The target is a 3-hydroxyacyl-[acyl-carrier-protein] dehydratase from Mucilaginibacter.

Target sequence: MLKDSLYTVNALKHADQQIEAMLVLHPGHAIFKGHYPTQPVLPGACMLQMIKEVLEQALDRQLQLIKAGQIKFLNMIDPEKNAEVGMLIKYIPEDNLLKVTATLTTADGAACKLQGMFQLN

Starting minibinder: EKYFKIIFKVLISLVKDPNPEVGKEVKKLEKKAKNKKSYRKALKEVIKILKKSGLKALIKALDFPDYFAD

Here is the predicted structure of the unmutated complex.
Amino acid sequence: MLKDSLYTVNALKHADQQIEAMLVLHPGHAIFKGHYPTQPVLPGACMLQMIKEVLEQALDRQLQLIKAGQIKFLNMIDPEKNAEVGMLIKYIPEDNLLKVTATLTTADGAACKLQGMFQLN
Amino acid sequence: EKYFKIIFKVLISLVKDPNPEVGKEVKKLEKKAKNKKSYRKALKEVIKILKKSGLKALIKALDFPDYFAD
């Protein structure tokens, strides 16, 4: 949905139930014209969708977010100031479920933290 | 108007997984919206639905001016 439109995955390392990814935001994306006209800011909903999409890419599986336990938005991401976004995903498989923690980080620090559960399709 | 369509597409994707019936309601609200004002009204209704449905964590994702956890 957003991958290769709002952002690209420039690097992805998946080992030991841990995913490290480097994403590059596209500041010219239409979403930034509306959010916000005076200063582009990556929407929180897009951060969640990006986590889902990167996890799906790393696992080569479709996933369903079945529980969003805790979400924290710590810093805004301005794609003109910080186009590079680091993503760290750790997961614990339990049958067809994954207990997931994810962090989005820029040069300004942590921007988003998620604790949730996904289900493998 | 284009960013609202993208935001609703993302919302439907995220909400549909934990609660398919909430996803259907959000989709109905999006179909009724035609301009910036009606899209903002629809987002406010989505927030009400998320509160009733126990999807509080997703409400934070919709708060455009507040990016910090309390």
């Amino acid at each position: 949905m957003l991958k290769d439109s709002l952002y690209t995955v420039n690097a992805l390392k998946h080992a030991d139930q841990q995913i490290e990814a480097m994403l590059v935001l596209h500041p010219g994306h239409a979403i930034f014209k509306g959010h916000y006209p005076t200063q582009p800011v990556l929407p929180g909903a897009c951060m969640l969708q990006m986590i889902k999409e990167v996890l799906e890419q790393a696992l080569d599986r479709q996933l369903q977010l079945i529980k969003a336990g805790q979400i924290k938005f710590l810093n805004m991401i301005d794609p003109e100031k910080n186009a590079e976004v680091g993503m760290l995903i750790k997961y614990i498989p339990e049958d067809n479920l994954l207990k997931v923690t994810a962090t989005l980080t820029t040069a300004d620090g942590a921007a988003c933290k998620l604790q949730g559960m996904f289900q493998l399709n | 108007e284009k960013y609202f369509k993208i935001i609703f597409k993302v919302l439907i994707s995220l909400v549909k997984d934990p609660n398919p019936e909430v996803g259907k309601e959000v989709k109905k609200l999006e179909k009724k919206a035609k301009n910036k004002k009606s899209y903002r009204k629809a987002l406010k209704e989505v927030i009400k639905i998320l509160k009733k449905s126990g999807l509080k964590a997703l409400i934070k994702a919709l708060d455009f001016p507040d990016y910090f956890a309390d």

All structures and effects on binding here were computed from predictions of the interface, and none were measured.

Round 1 made the swap P18I in the binder's first helix, which was expected to enhance affinity. Pro18 had rested against the target's Ile66, and isoleucine kept that contact, perhaps offering a better hydrophobic fit. Elsewhere, the binder's Lys60 reached the target's Ile71, though Ser13 lost a hydrogen bond to the target's Gln49. This became the baseline.

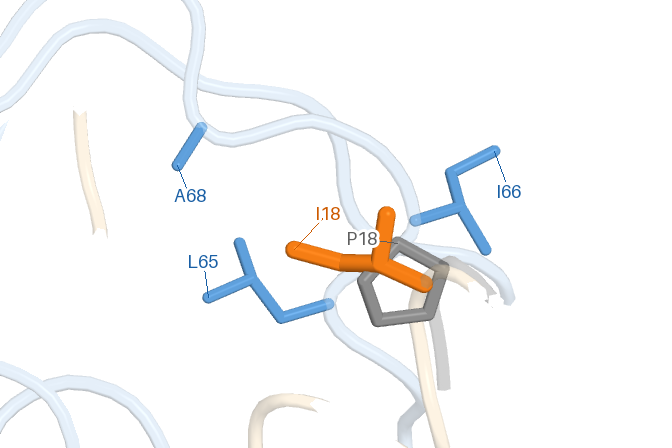
P18I near the target's Leu65, Ile66 and Ala68, with the old side chain gray, the new one orange and target residues blue. Only one of the repeated predictions is pictured each time, with dashes for its possible hydrogen bonds; the text goes by what most predictions agree on, which may be fewer bonds.

In round 2, F64L in the binder's tail loop was expected to reduce affinity. Phe64 had made a backbone hydrogen bond with the target's Gly44 and nestled against its Met47, Phe73, Asn75 and Met76. Leucine only grazed the target's Tyr36, so its short, branched shape may suit this spot poorly. Phe64 stayed.

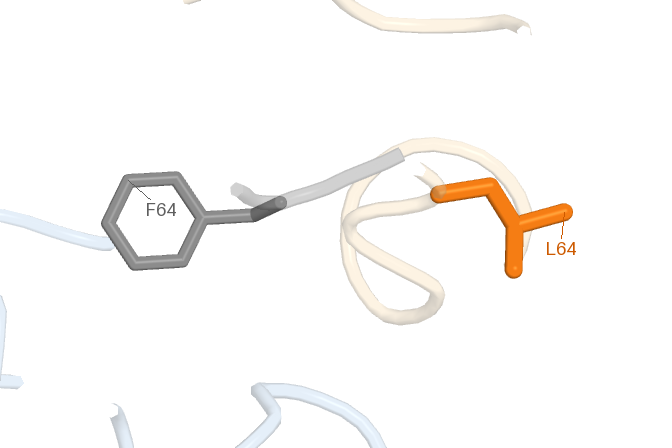
F64L, with the old binder overlaid on the new pose and no target residue close enough to draw.

Round 3 combined A61L in helix 4 with D66E and A69S in the tail, and predicted affinity fell. Ala61 had formed a backbone hydrogen bond with the target's Ala45. The bulkier leucine touched the target's Gly44, Ala45, Leu48 and Ile71 but lacked that bond, while both tail positions lost touch with its Tyr36. Any of these changes could have contributed, and none was kept.

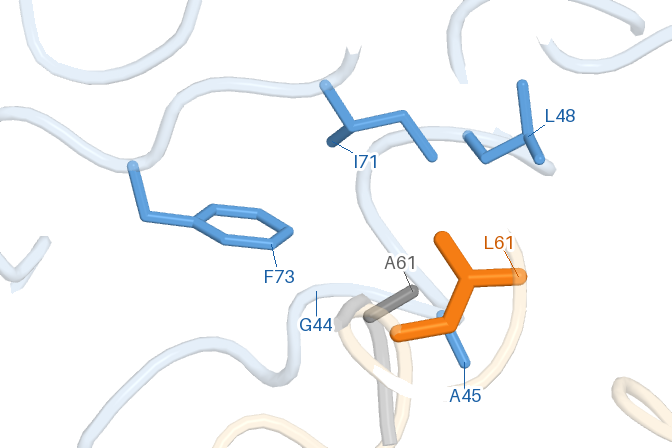
A61L among the target's Gly44, Ala45, Leu48, Ile71 and Phe73.

L14M in helix 1 and L58M in helix 4, paired in round 4, were expected to reduce affinity sharply. Leu14 had sat against the target's Leu48, which Leu58 only brushed. Methionine is also hydrophobic, but longer and more flexible. The complex could not be modelled reliably, leaving no new contacts to interpret, and the pair was discarded.

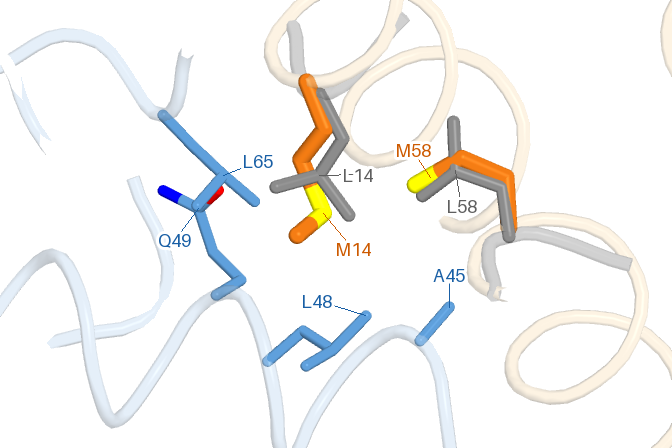
L14M and L58M near the target's Ala45, Leu48, Gln49 and Leu65.

Round 5 tried D17I in helix 1, with a large expected loss of affinity. Asp17 had formed a salt bridge with the target's Lys52 and a hydrogen bond to the backbone of its Leu65. An isoleucine side chain can do neither, which probably explains why no dependable binding pose emerged. The aspartate remained.

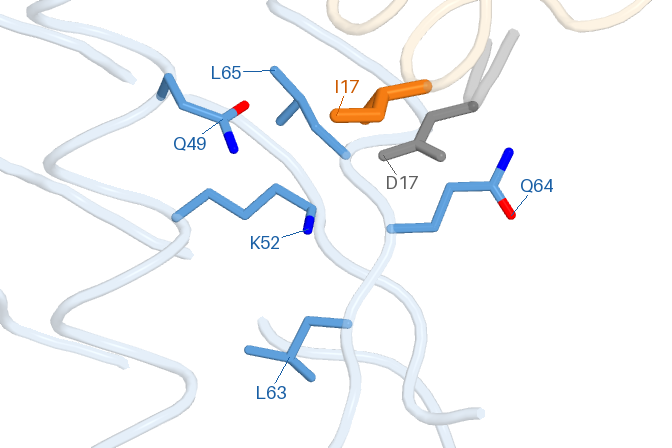
D17I beside the target's Lys52, Gln64 and Leu65.

Round 6 brought I18F, K60Y and P65T, which together were expected to leave affinity about the same. Phe18 spread beyond the target's Ile66 to cover Leu65 through Ala68, and Thr65 in the tail made backbone hydrogen bonds to the target's His35 and Tyr36. In helix 4, however, Tyr60 gave up lysine's hydrogen bond to the backbone of the target's Ile71. Gains and losses may have cancelled, and the baseline held.

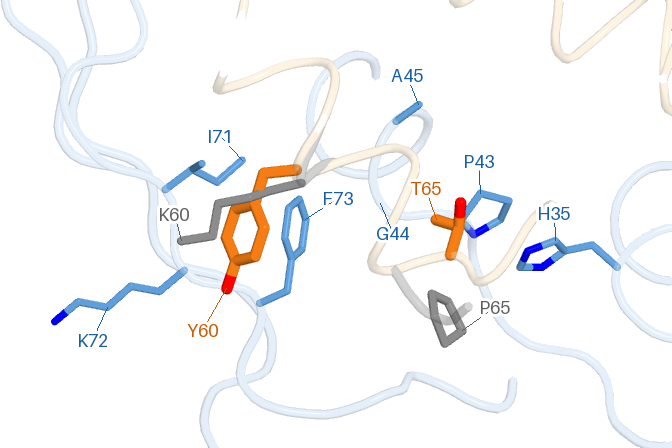
P65T and K60Y with the target's His35, Pro43, Ile71 and Phe73.

For L14M, P65N and D66E in round 7, the expectation was a steep drop in affinity. The swaps altered the binder's contact with the target's Leu48 and removed a proline that had lain against its His35, Val41 and Met76. No trustworthy pose resulted, and the set was dropped. Sharing L14M with round 4 made that swap a suspect, though it was not isolated.

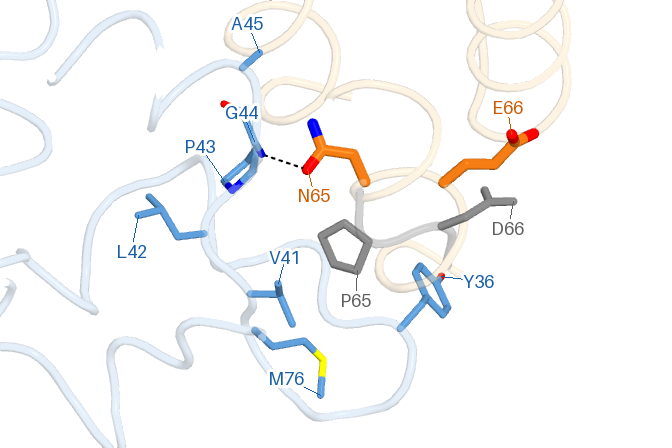
P65N and D66E near the target's Tyr36, Val41, Pro43 and Met76.

Round 8 paired Y3H in helix 1 with A57Q in helix 4 and was expected to enhance affinity. His3 kept tyrosine's contacts with the target's Ile31 and Gly34. Where Ala57 had touched only the target's Ala68, glutamine also reached Gly69 and Ile71 and hydrogen-bonded to the latter's backbone. A long polar side chain plausibly suits this exposed strand, although the credit belongs to the pair. Both entered the baseline.

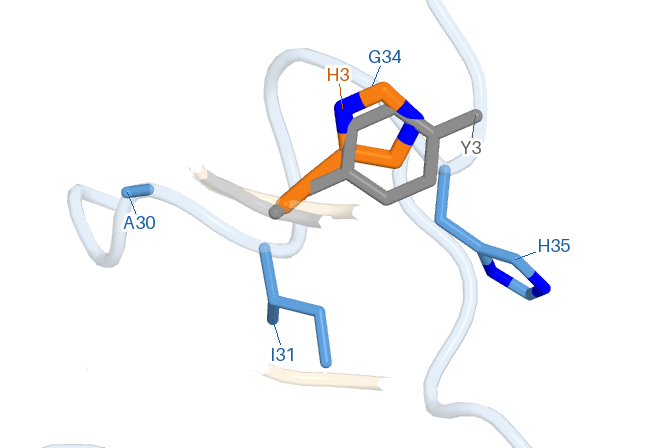
Y3H against the target's Ala30, Ile31, Gly34 and His35.

With F64M in round 9, little change in affinity was expected. Methionine gave up phenylalanine's contacts around the target's Met47, Phe73 and Met76, and only skimmed its His35 and Tyr36. Leucine had lost the same patch and fared worse, so contacts alone did not explain the difference. The baseline kept Phe64.

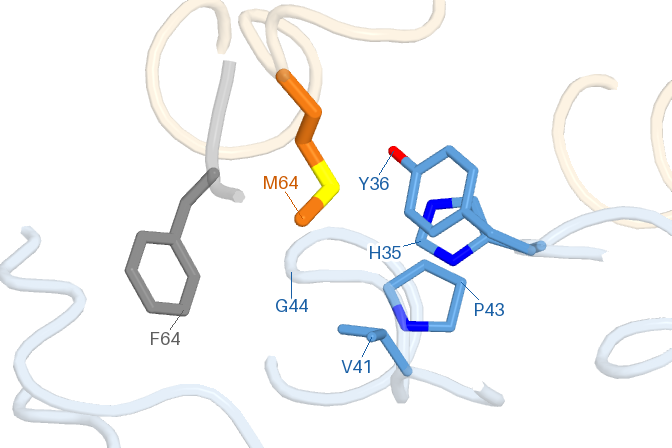
F64M near the target's His35, Tyr36 and Pro43, with the old binder overlaid on the new pose.

Round 10 joined L62V, F64M and Y67P, and expected affinity rose. Position 62 in helix 4 had no lasting target contact before or after. Met64 now lay against the target's Pro43 and made a backbone hydrogen bond to its Tyr36, while Pro67 settled on the target's Tyr36 and Met76, where tyrosine had hardly engaged. Since F64M alone had been neutral, its partners probably mattered, perhaps by reshaping the tail. All three were carried forward.

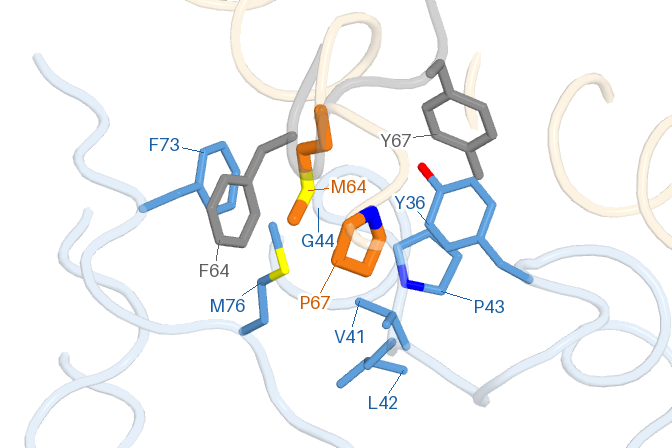
F64M and Y67P with the target's Tyr36, Pro43, Phe73 and Met76.

P65S, the tail swap in round 11, was expected to reduce affinity. Proline had by then only grazed the target's Tyr36 and Met76, and serine added a hydrogen bond to the backbone of its Ala45. Yet the binder's Ile6, Lys9 and Gln57 lost contacts with the target's His29, Met1 and Gln70, respectively. The local gain may have come with a poorer overall fit, and serine was not adopted.

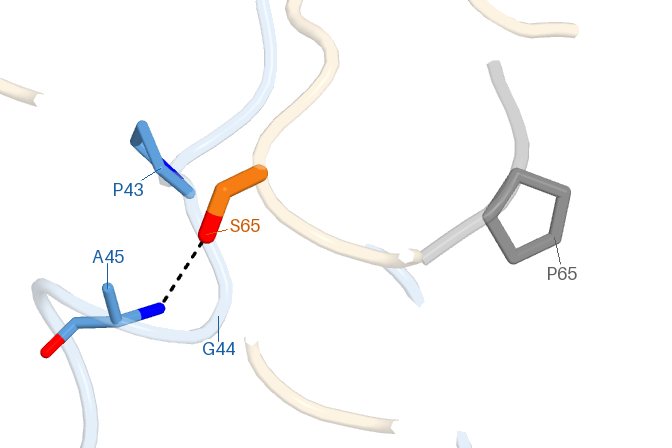
P65S by the target's Pro43, Gly44 and Ala45, with the old binder overlaid on the new pose.

Round 12 introduced S13T, L58M and P65G, a combination expected to enhance affinity. In helix 1, threonine's extra methyl group accompanied firmer contact with the target's Met1. Met58 packed against the target's Leu48, which leucine had only brushed, and Gly65 made a backbone hydrogen bond to its Tyr36. Glycine's flexibility may have helped the tail settle, but the effects could not be separated. The trio joined the baseline, showing that Met58 could be accommodated.

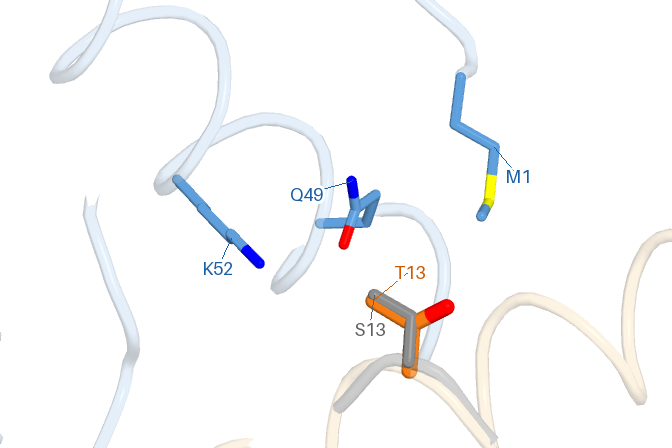
S13T near the target's Met1, Gln49 and Lys52.

In round 13, V10N in helix 1 was expected to reduce affinity greatly. Valine had been tucked among the target's Met1, Leu2, Ala45 and Gln49. Asparagine held no stable contact, and the binder's neighbouring Leu11 and Thr13 lost their grip too. A polar amide was probably a poor match for this largely hydrophobic patch, so Val10 stayed.

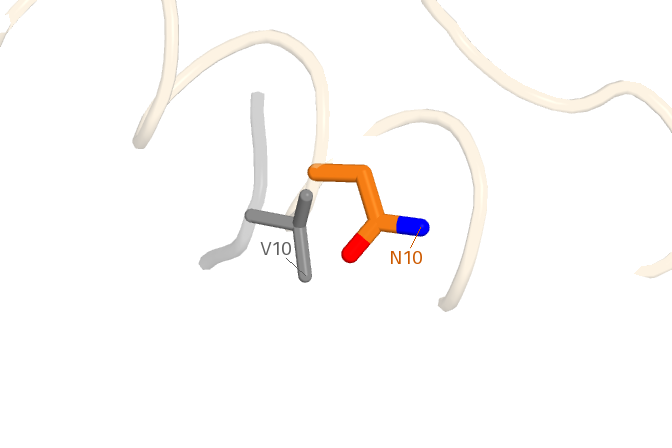
V10N, with the old binder overlaid on the new pose and no target residue within drawing range.

Lower affinity was expected from round 14's Q57N and F68H. The shorter asparagine hydrogen-bonded to the backbone of the target's Ala68 instead of Ile71 and lost glutamine's packing along Gly69 to Ile71. In the tail, histidine kept none of Phe68's contacts with the target's Thr38, Gln39, Val41 and Met76. Either loss could have been responsible, and both swaps were set aside.

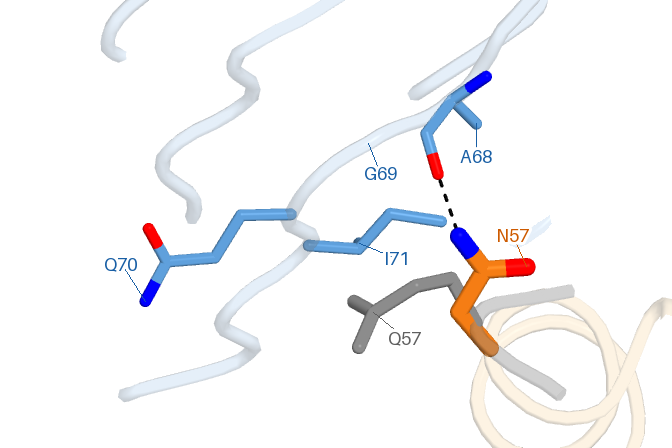
Q57N along the target's Ala68, Gly69, Gln70 and Ile71.

Round 15 grouped I6L, V22A and K36L, in helices 1, 2 and 3, and predicted affinity dropped sharply. Leu6 still touched the target's Ile31, position 22 stayed off the interface, and Leu36 gained a contact with the target's Pro37. The binder's Asp17 did lose its hydrogen bond to the target's Leu65, but the contacts did not readily explain so large a fall. The baseline was unchanged.

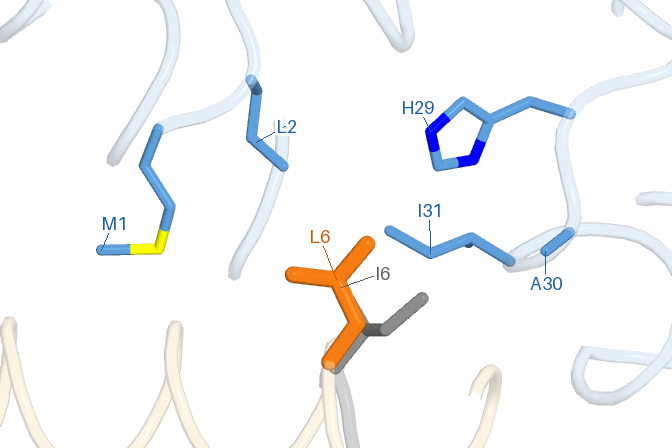
I6L near the target's Met1, Leu2, His29 and Ile31.

H3Y, Q57S and G65L in round 16 were expected to reduce affinity substantially. Tyr3 covered the same target residues as histidine but lacked its hydrogen bond to the backbone of Gly34. Ser57, like asparagine earlier, bonded to the target's Ala68 rather than Ile71. Leu65 leaned on the target's Pro43 and Ala45 without glycine's bond to Tyr36. The rearranged hydrogen bonds may have mattered collectively, and the set was rejected.

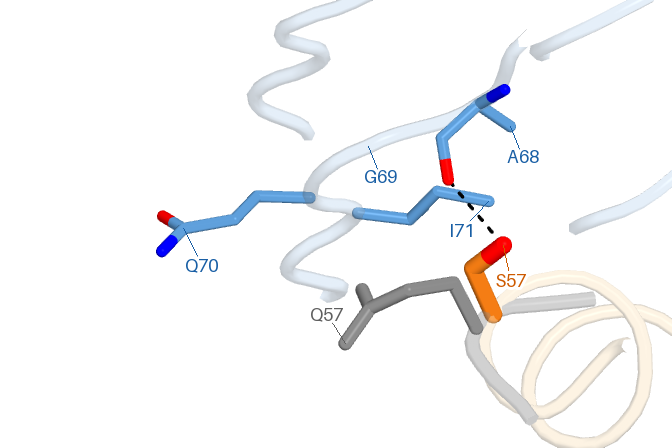
Q57S beside the target's Ala68, Gly69, Gln70 and Ile71.

Round 17 tested D66E alone, and it was expected to reduce affinity. Asp66 had rested on the target's Tyr36, whereas glutamate made no persistent contact. The charge was the same, so the extra length seemed the likelier problem. This swap may also have contributed in rounds 3 and 7. Asp66 was retained.

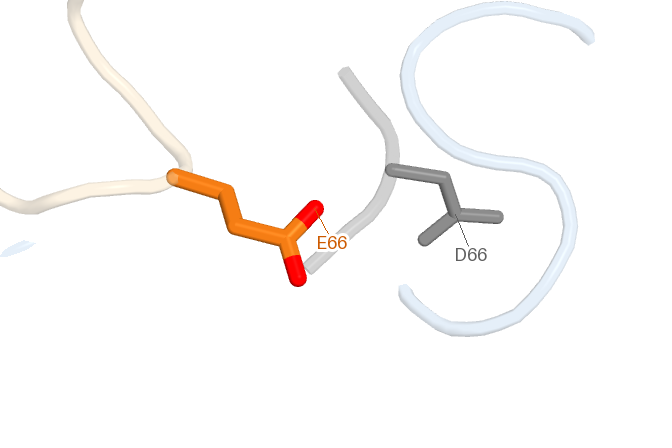
D66E, with the old binder overlaid on the new pose and no target residue near enough to show.

D63K, a charge reversal in helix 4, was expected to enhance affinity in round 18. Aspartate had touched the target's His35 and hydrogen-bonded to the backbone of its Gly44, while lysine had no regular partner. However, the binder's Ala61 and Met64 gained backbone-to-backbone hydrogen bonds with the target's Ala45 and Gly44, respectively. Removing the aspartate may have let the two main chains pair up. Lys63 entered the baseline.

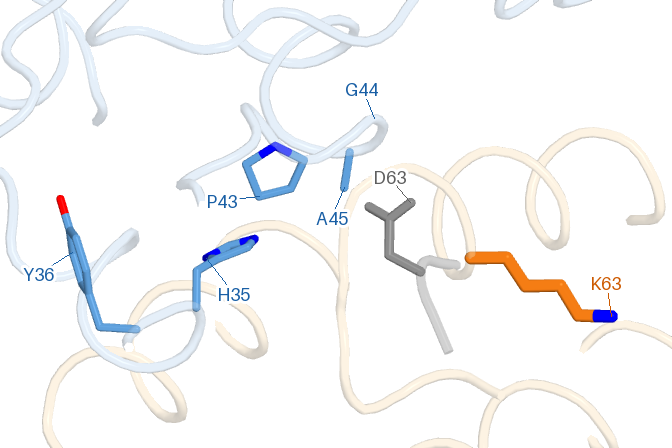
D63K near the target's His35, Tyr36, Gly44 and Ala45.

Round 19 made L14V in helix 1, and expected affinity declined. Leucine had spanned the target's Ala45 and Leu48, but the shorter valine reached only Leu48. The binder's Ile18 also slipped off the target's Ile66. Together with the methionine variants, this suggested a site that fits leucine's size and shape, and Leu14 stayed.

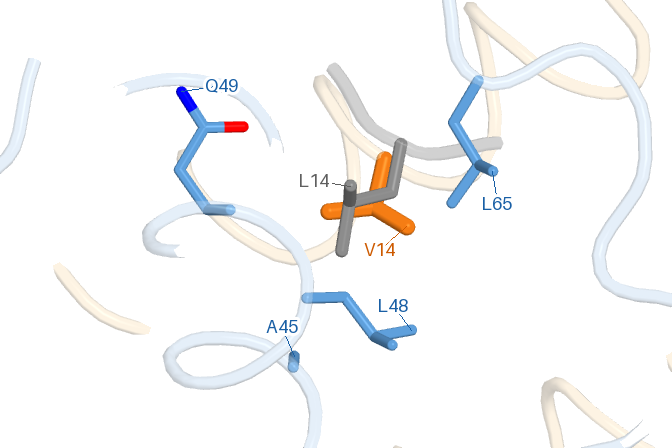
L14V with the target's Ala45, Leu48, Gln49 and Leu65.

The best design was the one from round 18, carrying Y3H, S13T, P18I, A57Q, L58M, L62V, D63K, F64M, P65G and Y67P. It had a confidently modelled interface and was expected to have much higher affinity than the start.

Final minibinder: EKHFKIIFKVLITLVKDINPEVGKEVKKLEKKAKNKKSYRKALKEVIKILKKSGLKQMIKAVKMGDPFAD

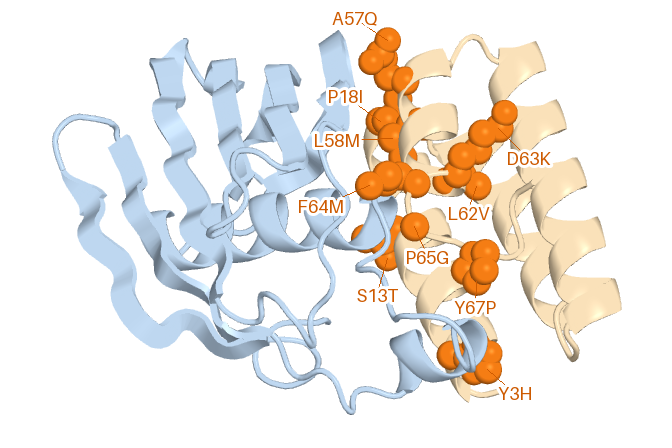
The final complex, with the target pale blue, the binder pale orange and side chains that differ from the start as orange spheres.

The predictions favored a binder whose first helix covers the target's hydrophobic surface with well-fitted aliphatic side chains: Val10 against Met1, Leu2 and Ala45, Leu14 against Ala45 and Leu48, and Ile18 against Ile66. Among these, they favored the acidic Asp17, paired with the target's Lys52 and the backbone of its Leu65. The binder's His3, Ile6 and Ile7 completed this face around the target's Ile31.

On helix 4, the favored designs used the long polar Gln57 and Lys60 to reach the backbone of the target's Ile71, with Met58 on its Leu48, though these residues were judged only in combinations. A small Ala61, Lys63 in place of aspartate, and Met64 went with main-chain pairing to the target's Gly44 and Ala45. Tail contacts shifted between models and were a less certain guide.

The predictions disfavored a polar residue at binder position 10, a hydrophobic replacement for Asp17, valine and probably methionine at 14, leucine at 64, serine at 65 and glutamate at 66. Shorter side chains at 57 were also suspect, though they were never tried alone.